Sequence edits in a nanobody modelled against a cupin domain

An isoleucine on one strand of the target lay where two loops of the starting nanobody converged, flanked by lysines, nonpolar side chains and nearby loops. The target was a cupin type-2 domain-containing protein from a Cyclobacteriaceae bacterium. All structures and outcomes were computed, with each edit's effect inferred from a predicted interface rather than measured.

Target sequence: MAIRLITDVKSSDLNIKKIFKSDSCETLLFKLKKGEEIPNHVTQKKALLIMHKGKVVFHINTTDIELISGNTYEIPKDEVHNVKARADAIFFIVR

Starting nanobody: QVQLVESGGGLAQAGGSLRLSCAASGRIDDEYFMAWFRQPPGKEREFVAAGLWLIGLKYYADSVKGRFTISRDNAKNTVYLQMNSLKPEDTAVYYCAAVDGKLTTREGYFDYWGQGTQVTVSS

Numbering runs sequentially along each chain, without an antibody scheme. Edited positions always belong to the binder. Each variant was built from, and compared with, the working design, the best found up to that point.

The first variant combined L54M in CDR2 with L103M in CDR3. L54 lay against target I16 and L28, with a backbone hydrogen bond to R95, while L103 touched target I38 and bonded through its backbone to N15. The pair was predicted to be tolerated, and the working design stood. M54 added target K18, and M103 traded I38 for N15, I16 and F30. Flexible, nonpolar methionine plausibly substituted for leucine without adding much.

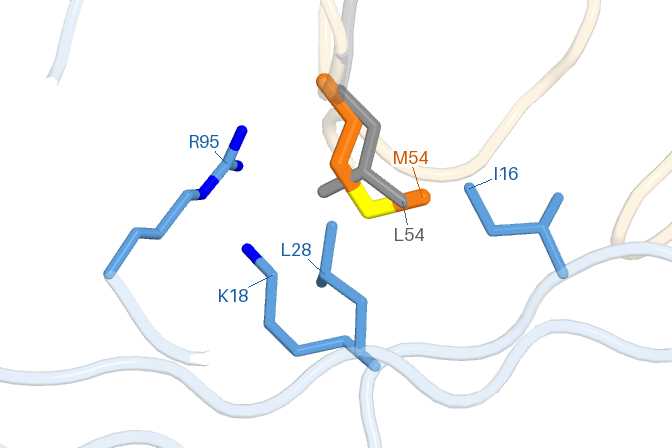
L54M beside target I16, K18, L28 and R95, with the old side chain gray, the new one orange and target residues blue. Dashes in these pictures mark polar contacts in a single prediction; the discussion ignores those that don't recur across predictions.

G101N replaced a CDR3 glycine whose backbone paired with those of target N15 and I16. Predicted affinity fell. The asparagine touched target L14, but the pairing disappeared, as did binder K102's contacts with target D13. In this sequence context, the loop apparently shifted out of register.

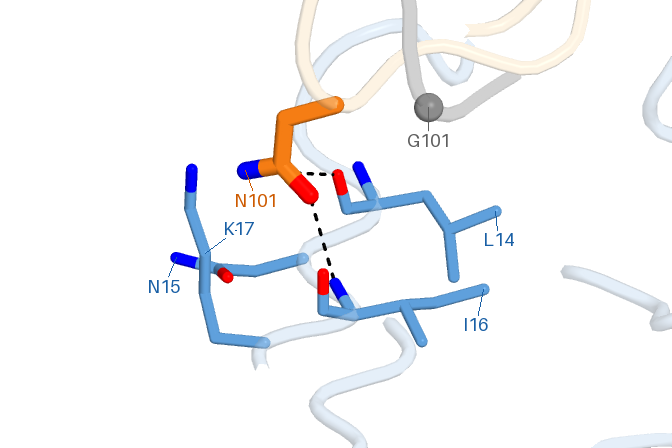
G101N with target L14, N15, I16 and K17.

Next came G56L in CDR2 and D100S in CDR3. The glycine had only grazed target H41 and V42, and the aspartate target L14. This variant outperformed the start in silico and became the working design. L56 reached target Q44, while S100 made no lasting contact. Added surface against the glutamine may have helped, although the edits were not separated.

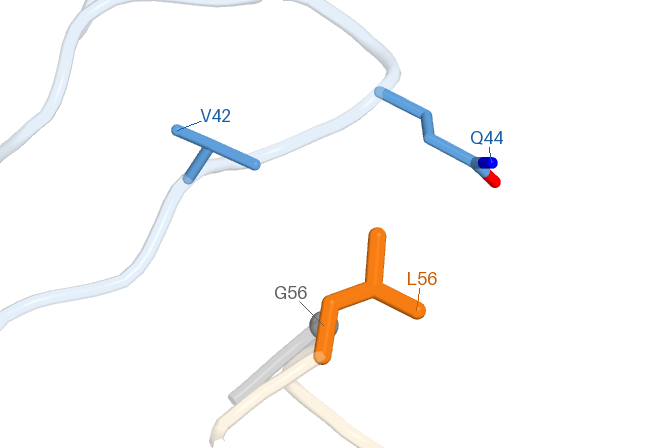
G56L with target V42 and Q44.

L56S and L57W altered the leucine on target Q44 and its neighbor on target P39 and H41. Predicted affinity fell sharply. Serine merely brushed the target, tryptophan kept only P39, and binder Y59 lost its contact with that proline. Lost packing at 56, excess bulk at 57 or both could have been responsible.

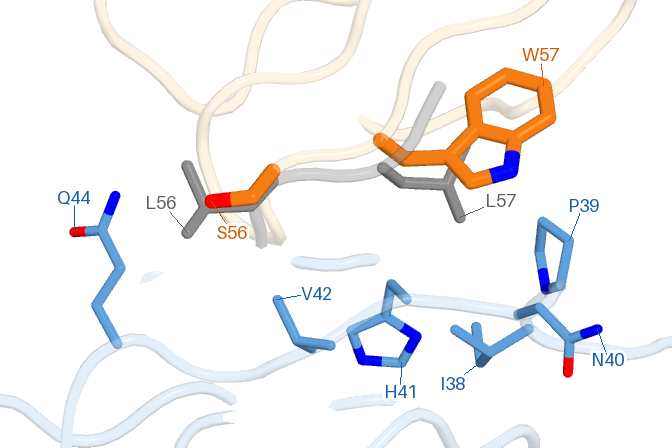
L56S and L57W with target I38 through V42, and Q44.

L56G was paired with G101S, changing the residues that touched target Q44 and the I16 backbone, respectively. The variant was predicted to bind more weakly. S101 hydrogen-bonded to the backbones of target N15 and I16, but G56 no longer reached Q44, which may have been the costlier change.

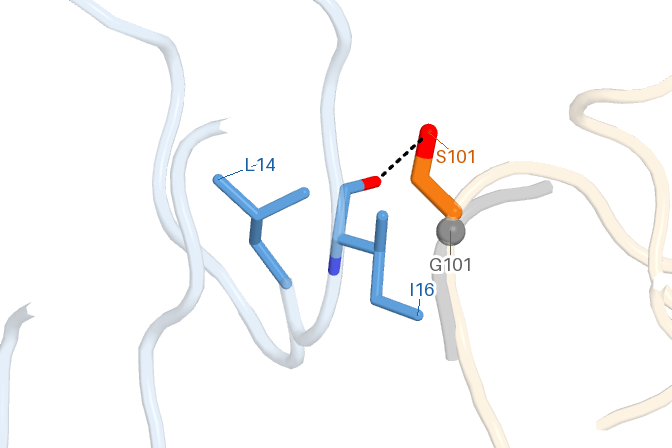
G101S with target L14 and I16.

G101Y and L103M replaced the same glycine and the leucine resting on target I16 and I38. Together they underperformed in silico. Tyrosine touched target L14 and K17 and hydrogen-bonded to K17 and the N15 backbone, while methionine contacted only N15. The new polar contacts perhaps failed to offset the departure from both isoleucines.

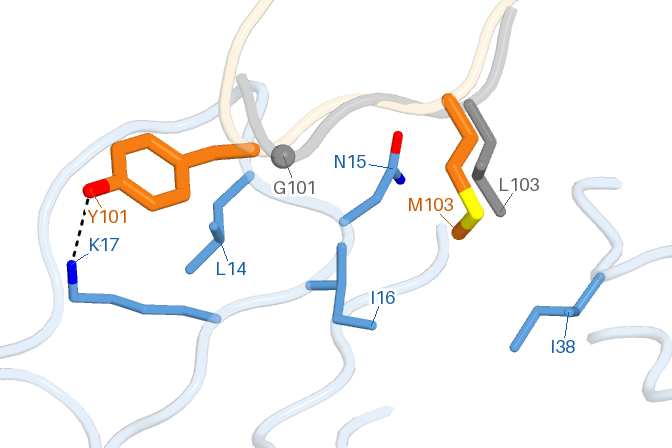
G101Y and L103M with target L14 through K17, and I38.

L52V and L54F changed the CDR2 leucines then lying on target I16 and L28, respectively. The combination was predicted to be severely damaging. No reliable binding arrangement emerged, so contacts could not explain the loss, though a shorter side chain beside a rigid ring may have fitted poorly.

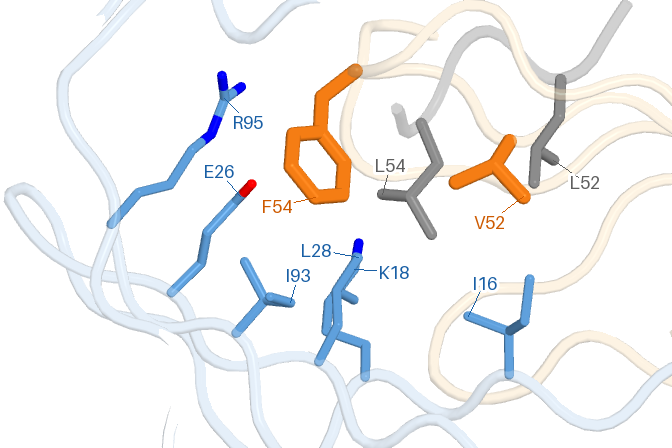
L52V and L54F with target I16, K18, E26, L28, I93 and R95.

G101N was then combined with L103I, again replacing the glycine paired with target I16 and the leucine on I16 and I38. Predicted affinity rose, and both edits entered the working design. N101 paired with the target backbone at N15 and I16, while I103 touched I16 and formed a backbone hydrogen bond to N15. Since G101N had been unfavorable earlier, its effect probably depended on context, supplied either by the branched isoleucine or by the edits already adopted.

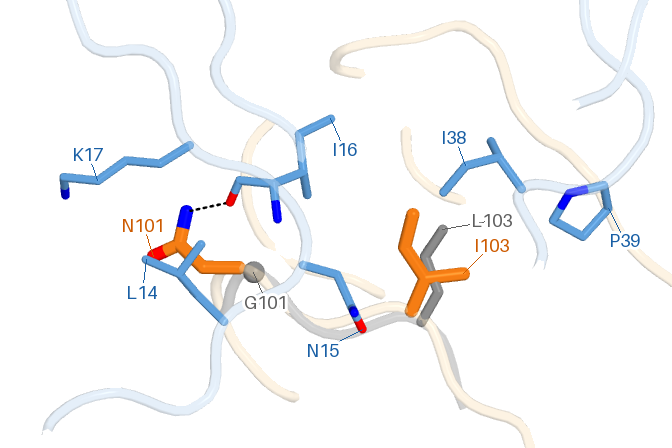
G101N and L103I with target L14 through K17, I38 and P39.

D30A removed a CDR1 aspartate that by now scarcely reached target K18, and L56Y replaced the leucine on target Q44. Modelled binding weakened. Y56 both touched and hydrogen-bonded to Q44, but A30 had no stable contact and binder E31 lost its bond to the K18 backbone. A looser CDR1 may have outweighed the new hydrogen bond.

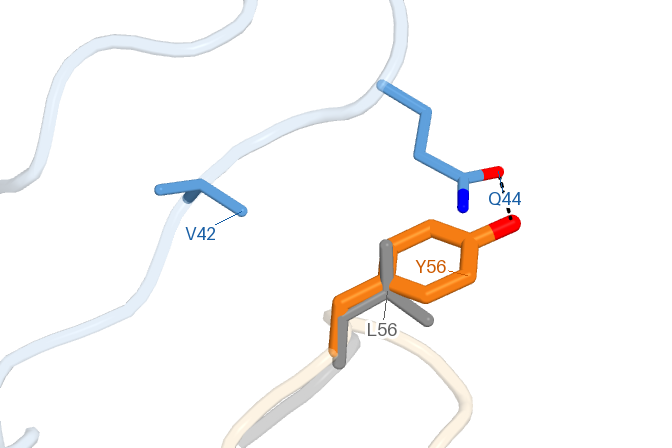
L56Y with target V42 and Q44.

I103N replaced the isoleucine that lay on target I16 and bonded through its backbone to N15. Predicted affinity dropped steeply, and the complex could not be modelled with confidence. A polar amide was probably ill suited to the nonpolar surface around target I16 and I38.

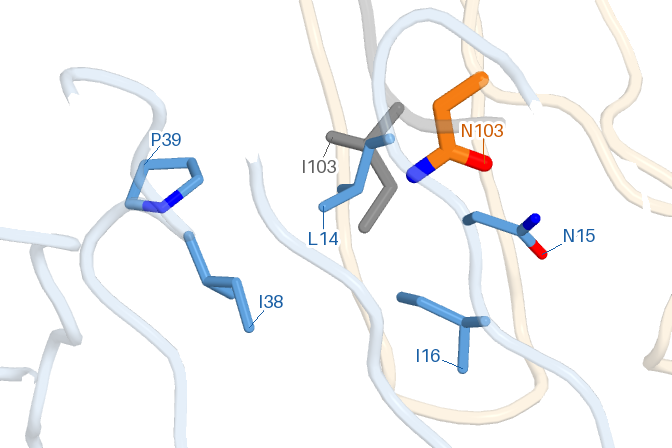
I103N with target L14, N15, I16, I38 and P39.

E107P changed a CDR3 glutamate with no persistent target contact. Predicted affinity was essentially unchanged, and the edit was not retained. The proline also stayed clear of the target, which may explain its tolerance, although binder I103 gained contact with target I38.

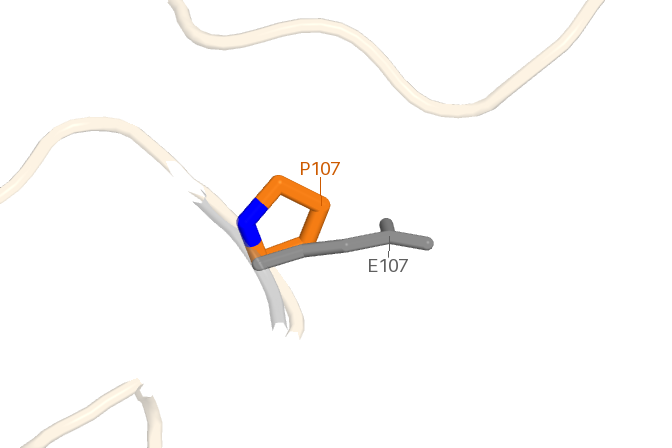
E107P, with no target residue near enough to draw.

L52A and L54Y replaced the leucine on target I16 and the one spanning target I16 and L28. The variant greatly underperformed in silico and gave no dependable structure. As with L52V and L54F, shrinking one residue while making the other aromatic may have spoiled the fit around I16.

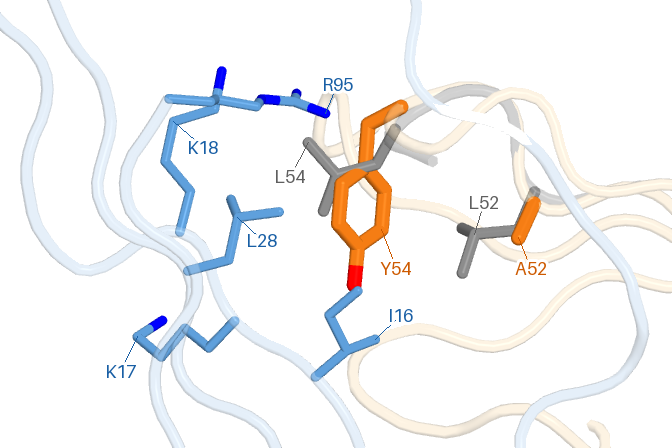
L52A and L54Y laid onto the earlier design's pose, with target I16, K17, K18, L28 and R95.

L57N put an amide in place of the leucine on target P39. It was predicted to bind much more weakly. N57 touched and hydrogen-bonded to target H41 but left P39, while binder L54 lost target L28 and binder I55 lost target F30. Nonpolar contact with the proline probably helped hold CDR2 in position.

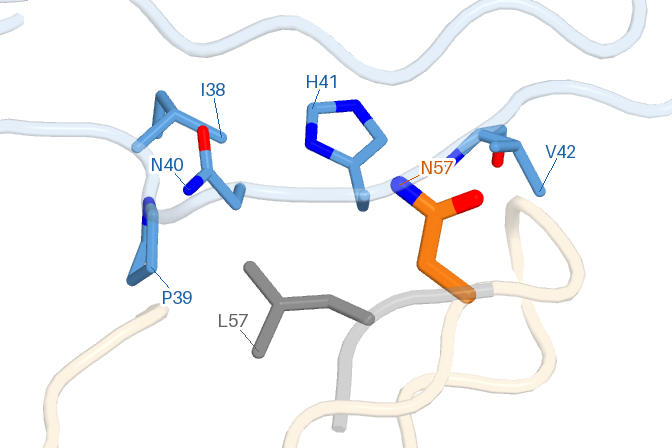
L57N with target I38 through V42.

F33L altered a CDR1 phenylalanine that had no consistent contact with the target. The edit was predicted to be advantageous and joined the working design. L33 made no such contact either, but binder L57 gained target H41, and binder I103 gained target N15 and I38. The smaller side chain may have let the neighboring loops settle more closely.

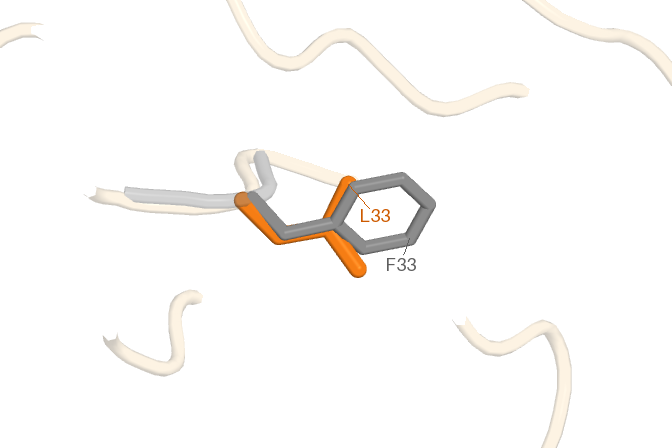
F33L, with no target residue near enough to draw.

L54V and I103R changed the leucine on target I16 and L28 and the isoleucine on target N15, I16 and I38. Predicted affinity fell heavily, with no trustworthy placement of the binder. Valine's shorter reach or arginine's charge on a nonpolar surface could each have contributed.

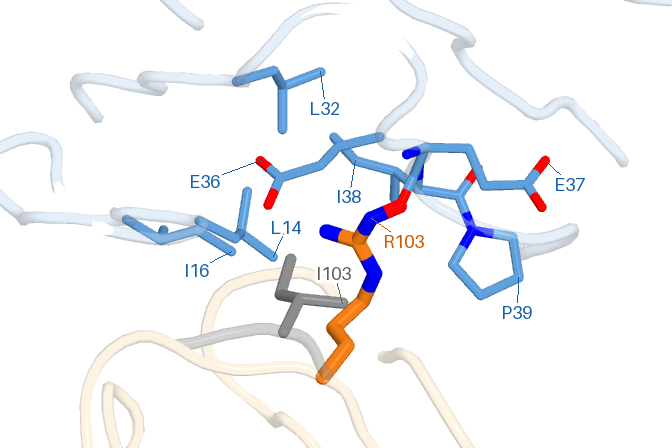
I103R with target L14, I16, L32 and E36 through P39.

N101S shortened the asparagine that touched target L14 and paired with the N15 and I16 backbone. The edit was neutral in silico, so N101 stayed. Serine lost L14 but kept the hydrogen bonds, suggesting that these mattered more. Elsewhere, binder E31 gained a salt bridge to target K17, and binder I103 lost target I16.

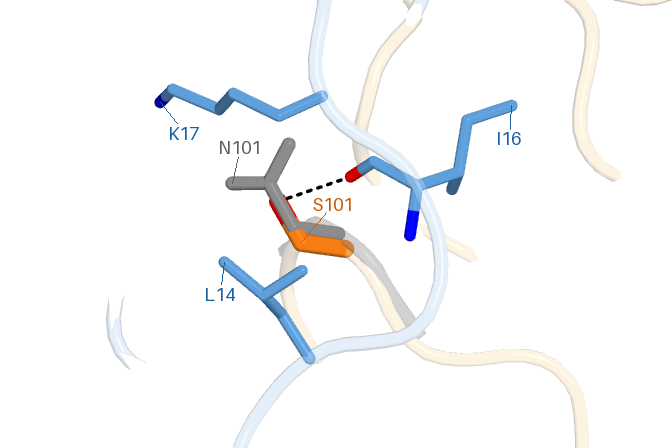
N101S with target L14, I16 and K17.

L54Y was combined with K102N. The leucine sat on target I16 and L28, while the lysine lay along target D13, L14 and N15, hydrogen-bonding to N15 and the D13 backbone. The pair was predicted to be highly damaging. The binder's position was too uncertain to show whether aromatic bulk or the lost lysine was responsible.

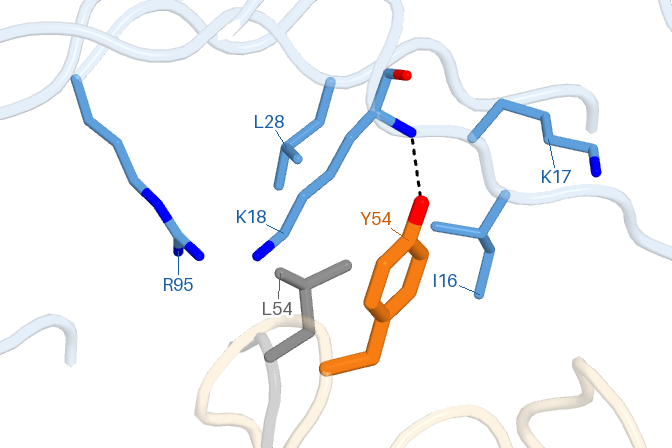
L54Y with target I16, K17, K18, L28 and R95.

L57M and K102N replaced the leucine on target P39 and H41 and the same lysine along target D13 to N15. The variant was predicted to bind far more weakly. Methionine preserved both contacts, whereas N102 only skimmed target S12, L14 and I16, and binder E31 lost its bond to target K18. Losing the lysine's reach was the likelier cause, although K102N was never tested alone.

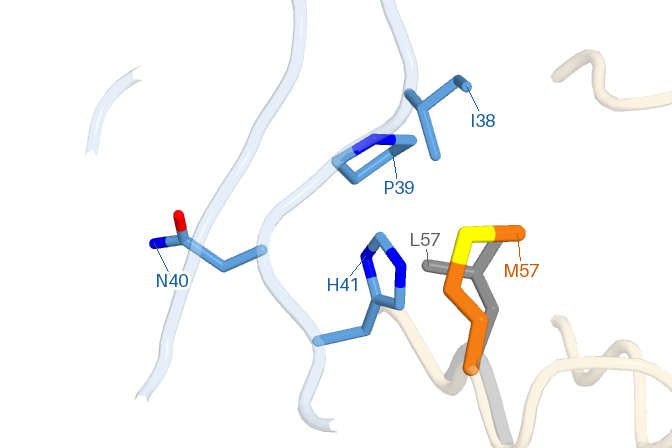
L57M with target I38 through H41.

The best design overall carried F33L, G56L, D100S, G101N and L103I. It far outperformed the start in silico, and its interface was predicted with confidence.

Final sequence: QVQLVESGGGLAQAGGSLRLSCAASGRIDDEYLMAWFRQPPGKEREFVAAGLWLILLKYYADSVKGRFTISRDNAKNTVYLQMNSLKPEDTAVYYCAAVSNKITTREGYFDYWGQGTQVTVSS

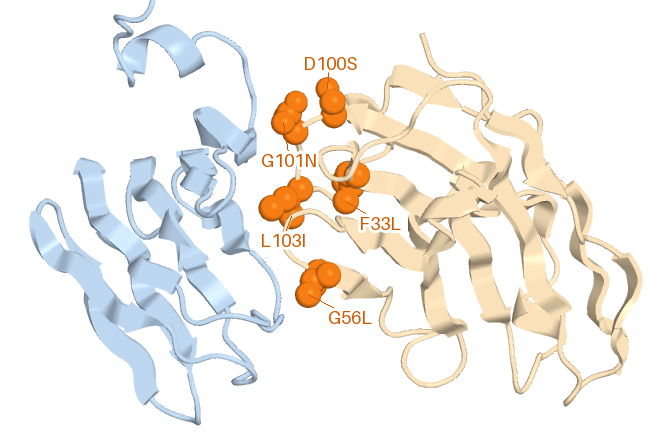
The final complex, with the target pale blue, the binder pale orange and side chains that differ from the start as orange spheres.

For this target, the predictions favored aliphatic side chains gathered around target I16: leucine at binder 52 and 54, and isoleucine at 55 and 103, extending to target L28, F30 and I38. They also favored leucine at binder 57 against target P39 and H41, supported by Y59, with leucine at 56 beside target Q44 and at the noncontacting position 33. The polar part of the interface suited asparagine or serine at binder 101, provided backbone pairing with target N15 and I16 survived, along with a long lysine at 102 and E31 bonded to the target K18 backbone. The models argued against polar replacements at binder 57 and 103 and, on evidence from paired edits only, against shortening 52, 54 or 102 or placing aromatic rings at 54, 57 or 101.